Scientist: Our target is RsmD, a 16S rRNA guanine(966)-N(2) methyltransferase from the Bacteroidota/Chlorobiota group: MRIITGKLKGRQVRTTKGQQVRPTTDRTKESIFNVIEARLYMDGSMVLDLFAGSGNLGIEAISRGSKHLIAVDKNPTNIKQIDKNAERLGIDHQVRTVCTDVLQYLDGMPIPHHFIFCDPPYQYPQVDELIDKVLNEGWLADSGWFIFEHDIRHDFDDHPNCFFTKRYGRTYVSIFQKHPVDSDTDS

The starting binder is a nanobody, numbered sequentially rather than by an antibody scheme: QVQLQESGGGSVQAGGSLKLSCAASGRSISNFIVGWFRQAPGQDREFVATITVDGSTYYADSVKGRFTISRDNAKNTGYLQMNSLKPEDTAVYYCAAVTPFSDDSPYIEQYWGQGTQVTVSS

Backbone model:
Amino acid sequence: MRIITGKLKGRQVRTTKGQQVRPTTDRTKESIFNVIEARLYMDGSMVLDLFAGSGNLGIEAISRGSKHLIAVDKNPTNIKQIDKNAERLGIDHQVRTVCTDVLQYLDGMPIPHHFIFCDPPYQYPQVDELIDKVLNEGWLADSGWFIFEHDIRHDFDDHPNCFFTKRYGRTYVSIFQKHPVDSDTDS
Amino acid sequence: QVQLQESGGGSVQAGGSLKLSCAASGRSISNFIVGWFRQAPGQDREFVATITVDGSTYYADSVKGRFTISRDNAKNTGYLQMNSLKPEDTAVYYCAAVTPFSDDSPYIEQYWGQGTQVTVSS
Repeated sequence: MRIITGKLKGRQVRTTKGQQVRPTTDRTKESIFNVIEARLYMDGSMVLDLFAGSGNLGIEAISRGSKHLIAVDKNPTNIKQIDKNAERLGIDHQVRTVCTDVLQYLDGMPIPHHFIFCDPPYQYPQVDELIDKVLNEGWLADSGWFIFEHDIRHDFDDHPNCFFTKRYGRTYVSIFQKHPVDSDTDS
Repeated sequence: QVQLQESGGGSVQAGGSLKLSCAASGRSISNFIVGWFRQAPGQDREFVATITVDGSTYYADSVKGRFTISRDNAKNTGYLQMNSLKPEDTAVYYCAAVTPFSDDSPYIEQYWGQGTQVTVSS
């Protein structure tokens, strides 16, 4: 996986063996960050990457000016890979990894983040609980975005906090904000 | 260094009230997030409530409407008002304080108190 833009542009984020490396993954990442940067500044932002895998999205955010990344994954091989990538890229001082179950992590002391990326494994059963904790238990900053990757089995178009959904091949990305979409005070 | 000391625990009958305090010393915690957790014997520690630097509050579903977290930055103290107490609220209650992030490091300074016992009898 290649870092698309920012201070680490063109550098590689190495993935674990057996991770699906798809050509559309880079296009999906580019589109996600285009949507973010069309509306928000990433400079100085705090990033949480849930089910982080290789840390690809979180590291891209750091490259684009985010200040700190917390990457959560229960697989120690993924955590080691994120740590290696951060060290290789010279950003280990900006990255903290946590090797634990994501819902267990979210039962801890909440720390507000401006961007939360979340790409759970196929058929993850507690999607509704996960979204509720992120939106309502102090993990999302007031102006923050929760960026959730899913498949067609989930539809968030009528969720009051969801303001964006787009399809990228077999993957969907839905973006949630802390306050309901139809607030008349957002003018 | 920050040291946190809980007080206000004790025994109360169901339906009663207690107010817990979390006094901080060593440094001001005005830029910290303050939280309360509890642990009953043989169970995992459970989130109860948190209050952010800007005063936003969050509660576990089991305590919503009964508990109120607050803070007084001038006294360097956090509070948990516990109303309509139930036997299920029996636990050791811990105060925690955490910085959001430092400008120089992704490491988060996190401090815990020693705990105060709350016992709710039928």

Where does it sit?

Colleague: Its framework and CDR loops gather around a target loop, G108 to H113. CDR3 also reaches strand residues M46, H68 and I70, while CDR2 lies by the target's E137, G138 and K178. All the structures and outcomes here are computed predictions, with no laboratory measurement behind them.

Scientist: Call the best design so far the parent. Does V98R+S105R strengthen its hold on the target?

Colleague: No, predicted binding gets weaker. In the parent's CDR3, V98 rests against the target's M109, and S105 makes a backbone hydrogen bond with the target's H68. The variant has no reliable placement. Arginine is long and charged, plausibly a poor partner for methionine, but either mutation could be responsible.

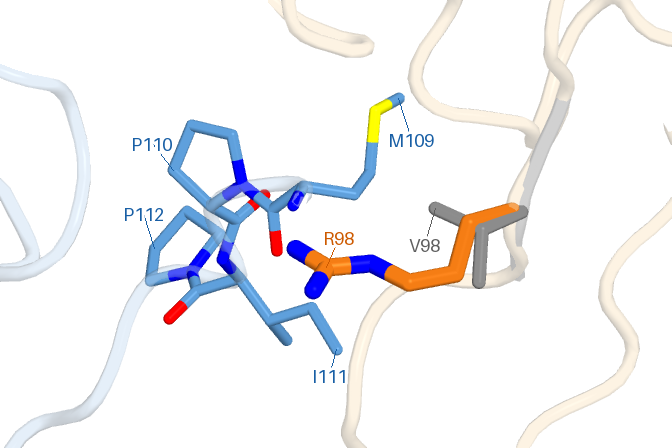
V98R laid onto the parent's pose near target M109, P110, I111 and P112, with the old side chain gray, the new one orange and target residues blue. Each close-up shows one of several predicted models, with close polar atoms joined by dashes; only those that persist from model to model count as bonds in the text.

Scientist: Would you expect I33L+S105Y to destabilise the complex?

Colleague: Yes, it is likely destabilised. The binder's I33, in CDR1, also leans on target M109. Leucine keeps the hydrophobic character but branches differently, and tyrosine adds a large ring beside the backbone link to H68. The pose becomes uncertain, and the two effects can't be separated.

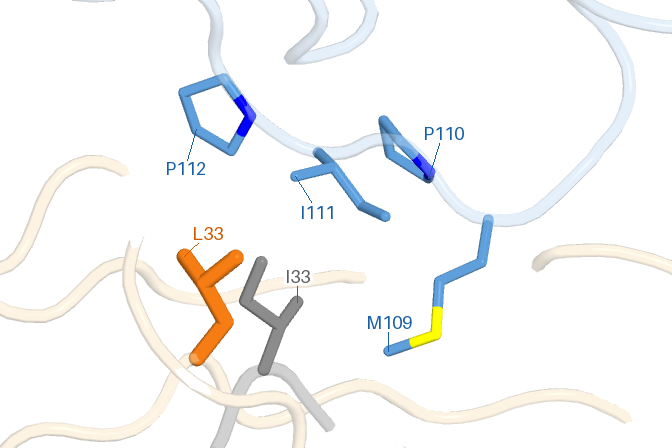
I33L beside target M109, P110, I111 and P112.

Scientist: Does Q110E cost us anything?

Colleague: Yes, it is predicted to lose binding. The binder's Q110, late in CDR3, only grazes target M109. Glutamate adds a negative charge at nearly the same size, and no clear pose emerges. So faint a contact doesn't explain the loss.

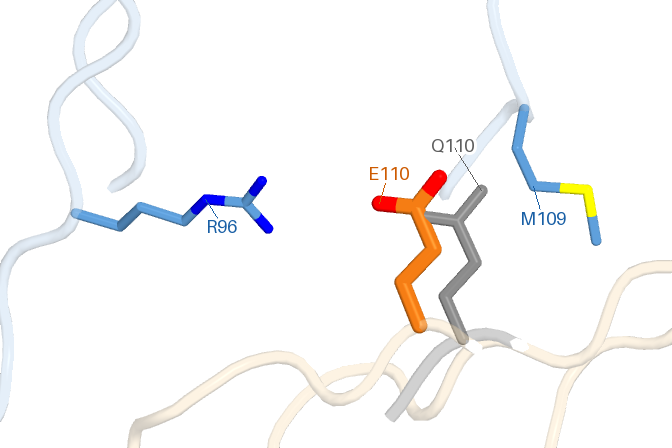
Q110E with target R96 and M109.

Scientist: Does Y58H+D103Y bind less or more avidly than the parent?

Colleague: Less avidly, by prediction. Y58 in CDR2 lies against target E137, G138 and K178, and hydrogen-bonds to that lysine. D103 in CDR3 just brushes target K67 and H68. Shortening one ring and replacing an acid near a lysine could each hurt, but without a dependable pose I can't say which does.

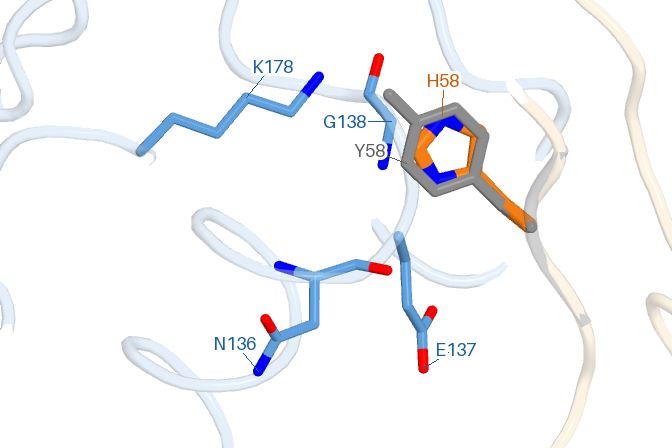
Y58H laid onto the parent's pose near target N136, E137, G138 and K178.

Scientist: Does F101W outperform the parent?

Colleague: No, their predicted binding is about the same. F101 in CDR3 nestles among target M46, H68, I70, I111 and H113. Tryptophan keeps H68 and I70 but trades the others for L69, Q94, V95 and R96. The larger ring seems to find a comparable resting place, and the parent keeps phenylalanine.

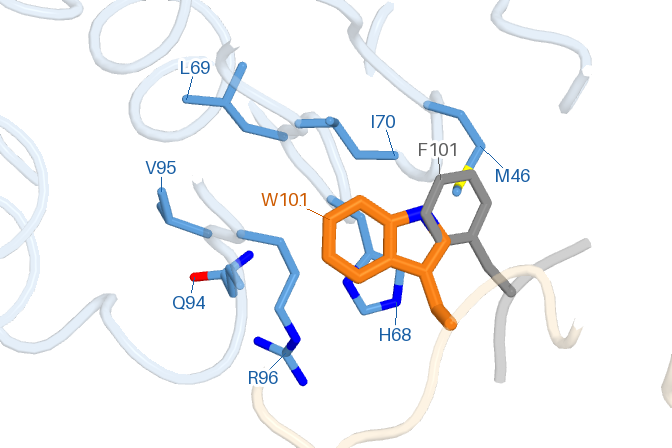
F101W with target M46, H68, L69, I70, Q94, V95 and R96.

Scientist: What would you expect I33N to do to binding strength?

Colleague: Probably weaken it. Isoleucine gives target M109 a nonpolar surface to lie against, whereas asparagine offers a polar amide, and the binder no longer settles convincingly. Burying an amide without hydrogen-bond partners is costly, which may be the trouble.

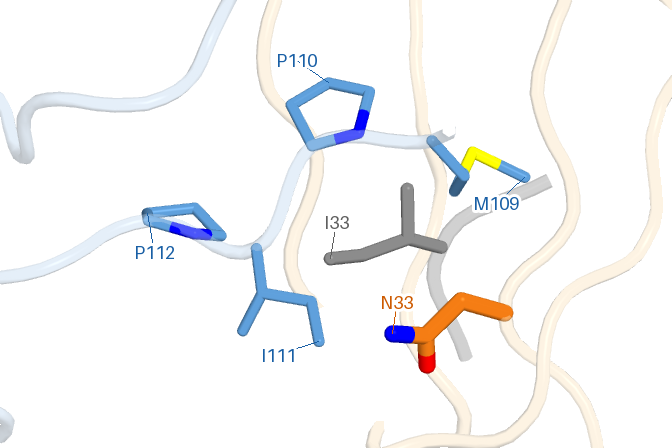
I33N next to target M109, P110, I111 and P112.

Scientist: Does I33H+S105Y tighten the binder's grip?

Colleague: No, the modelled grip loosens. A polar ring replaces the isoleucine against M109, tyrosine again replaces the serine by H68, and the placement is unresolved. Both this pair and I33L+S105Y contain the tyrosine, so it could account for either loss.

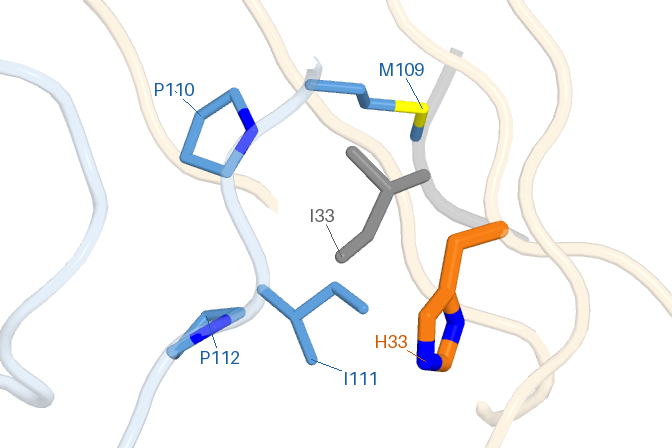
I33H near target M109, P110, I111 and P112.

Scientist: Would I108L destabilise the complex?

Colleague: Yes, it likely would. The binder's I108, in CDR3, sits against target I111, and with leucine there is no trustworthy pose. The two residues have the same atoms, so I infer that shape matters, perhaps through isoleucine's branch close to the backbone.

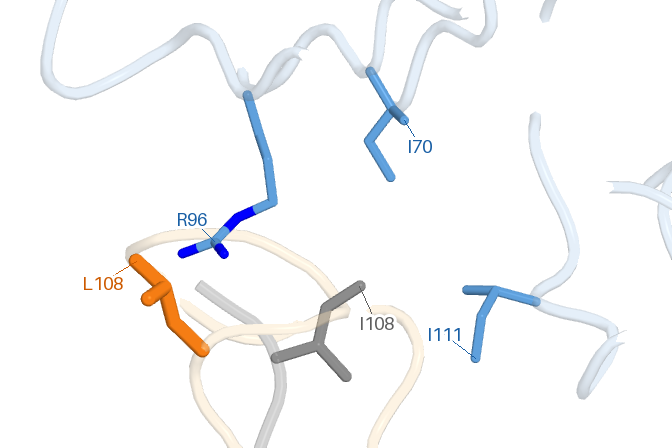
I108L with target I70, R96 and I111.

Scientist: Is there a cost to S102T+S105T?

Colleague: Yes, predicted binding drops. Both CDR3 serines make backbone hydrogen bonds with target H68. Threonine keeps the hydroxyl but adds a methyl group, which might crowd the loop or alter its backbone shape. The pose is too uncertain to show that, and neither change is isolated.

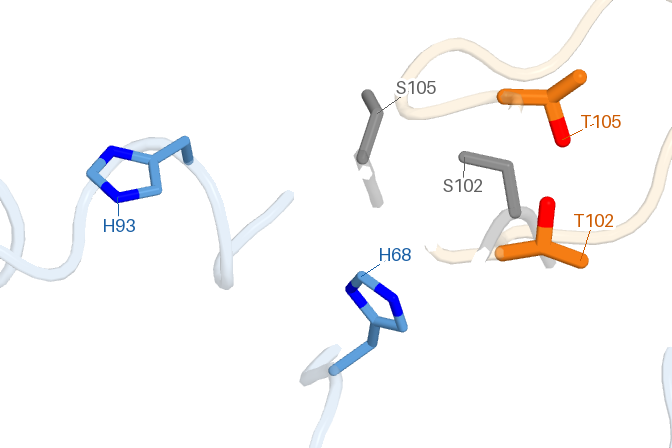
S102T+S105T with target H68 and H93.

Scientist: Is Y58H alone a less or more avid binder than the parent?

Colleague: Less avid, in the prediction, so this mutation does harm even without D103Y. Tyrosine's contacts with E137, G138 and K178 give way to an ill-defined pose. Histidine may keep a ring's bulk while presenting its polar atoms poorly to the lysine.

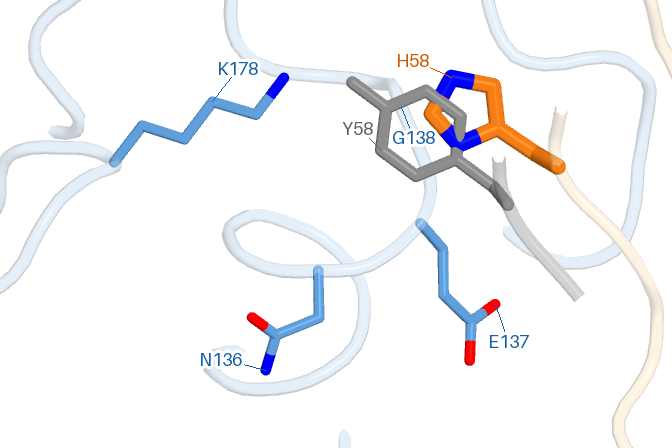
Y58H beside target N136, E137, G138 and K178.

Scientist: Does F101S do better than the parent?

Colleague: No, it is predicted to underperform. Serine is too small to cover the patch around target M46, I70 and I111, and the binder finds no convincing position. Since tryptophan is tolerated, this spot appears to need a large, mostly nonpolar side chain.

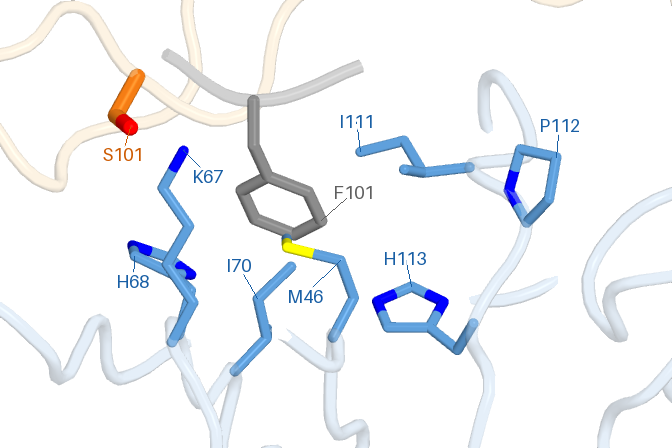
F101S with target M46, K67, H68, I70, I111, P112 and H113.

Scientist: What should Y58S+P106M do to binding, if anything?

Colleague: Probably strengthen it, and by a large margin. Serine 58 gives up tyrosine's packing but still hydrogen-bonds to target K178. In CDR3, P106 touches target H68, Q94 and V95, whereas methionine keeps the first two and reaches R96 in place of V95. Its flexible chain may fit along that strand better, and removing proline frees the backbone. I can't divide the credit, but both mutations go into the new parent.

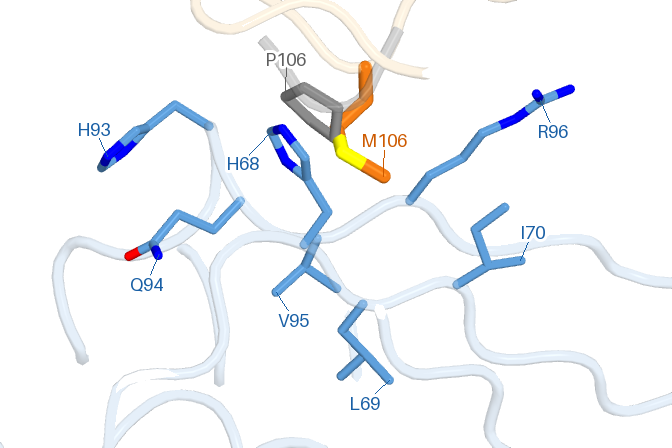
P106M with target H68, L69, I70, H93, Q94, V95 and R96.

Scientist: Does Q110E strengthen this parent's hold?

Colleague: Yes, predicted binding improves. The binder's Q110 now rests properly against target M109, and glutamate keeps that contact. No new partner explains the gain. The same mutation hurts the starting design, so its effect evidently depends on the rest of the interface. It joins Y58S+P106M in the parent.

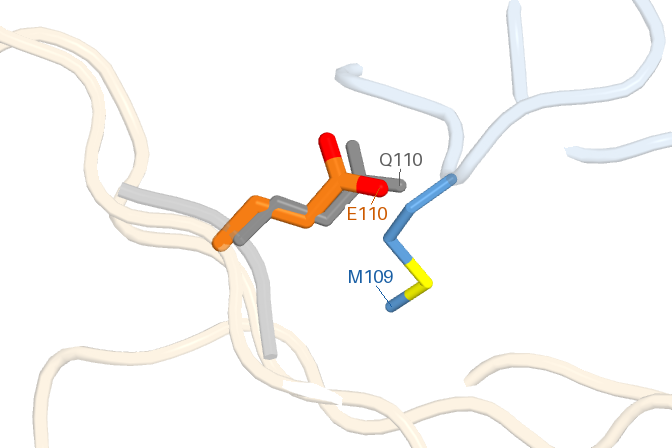
Q110E beside target M109.

Scientist: Would you expect I33N to destabilise the complex in this background?

Colleague: Yes, it is likely destabilised severely. The binder's I33 here touches both M109 and I111 of the target, and asparagine again leaves the pose in doubt. Losses in both backgrounds suggest a real need for nonpolar packing at this position.

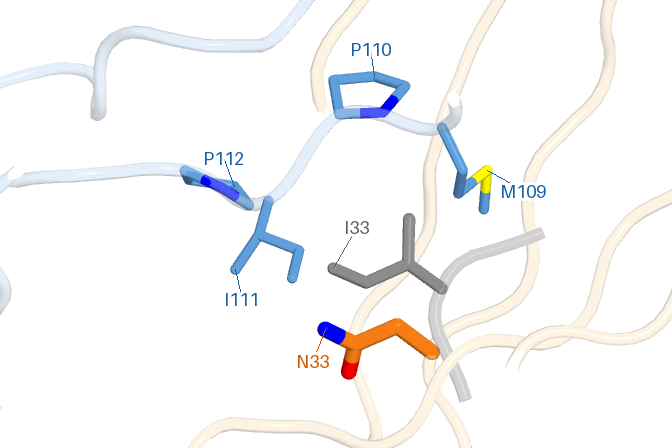
I33N with target M109, P110, I111 and P112.

Scientist: Do we pay anything for T99N+D103Q?

Colleague: Yes, binding is predicted to fall. In CDR3, T99 skims target I111 and D103 lies against target K67, but neither replacement keeps a lasting contact. The binder's A96 and P100 pick up M109 and I111 respectively, while S102 loses its backbone bond with H68. The loop seems to shift, perhaps because the acid near K67 is gone, though T99N could equally contribute.

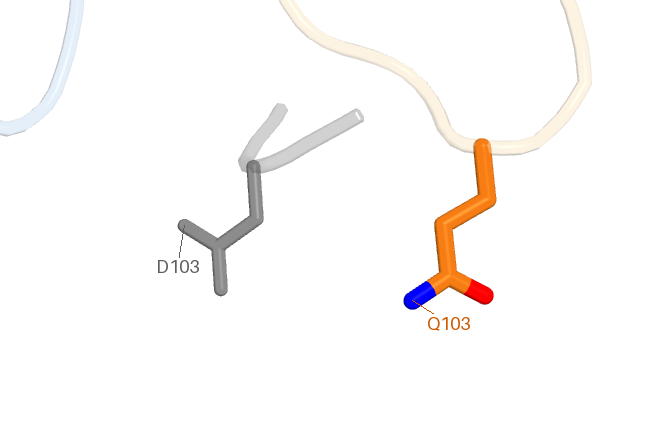
D103Q, with the parent laid onto the variant's pose and no target residue near enough to draw.

Scientist: Does S56H bind less or more avidly than the parent?

Colleague: Far less avidly, as modelled. S56 in CDR2 hydrogen-bonds to target D142, whereas histidine hardly meets it. The binder's E110 also loses its contact with M109. A ring probably can't take the small hydroxyl's place without displacing the binder.

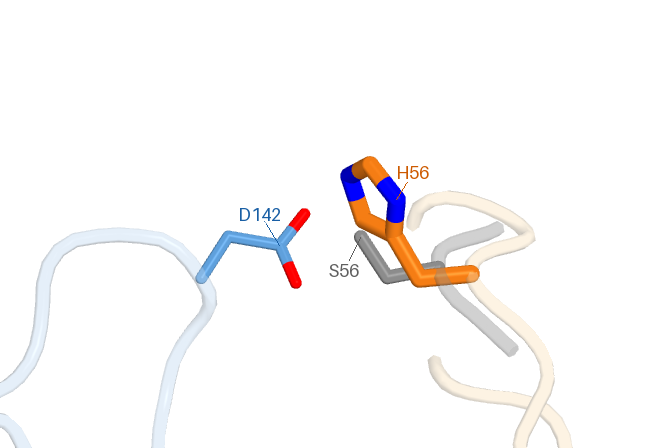
S56H beside target D142.

Scientist: Which design comes out best overall?

Colleague: The one carrying Y58S+P106M+Q110E, predicted to bind far better than the start, with moderate confidence in its interface: QVQLQESGGGSVQAGGSLKLSCAASGRSISNFIVGWFRQAPGQDREFVATITVDGSTSYADSVKGRFTISRDNAKNTGYLQMNSLKPEDTAVYYCAAVTPFSDDSMYIEEYWGQGTQVTVSS

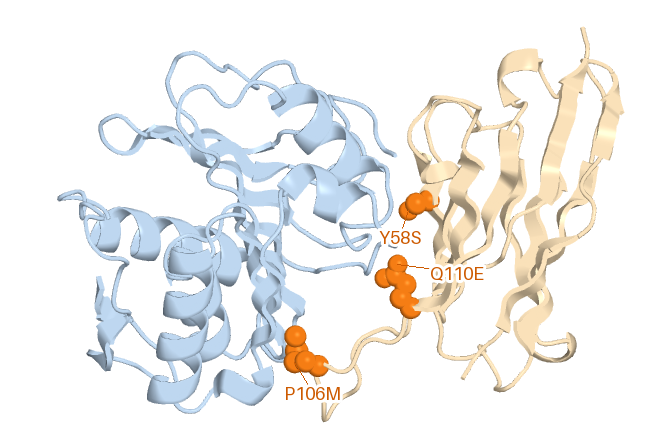
The whole final complex, with the target pale blue, the binder pale orange and side chains that differ from the start as orange spheres.

Scientist: So what does this target want from a binder?

Colleague: The predictions favor nonpolar cover for the target loop around M109 and I111, supplied by the binder's I33, F37, V98 and I108, with T50 alongside. They also favor a large aromatic at binder position 101, over target M46, H68 and I70. Next to it, the best design has methionine at 106, lying along target Q94 and R96 and making a backbone hydrogen bond with R96.

Around that core, they favor small polar residues: the binder's S56 for target D142, S58 for K178, and S102 for its backbone bond with H68. Keep D103 by target K67 and serine at 105, though those positions, like 58, 98, 102 and 106, owe their favored residue to evidence from paired mutations. Glutamate at 110 is favored only once Y58S+P106M is present.

They disfavor asparagine at 33, serine at 101, histidine at 56 or 58, and even the modest swap to leucine at 108.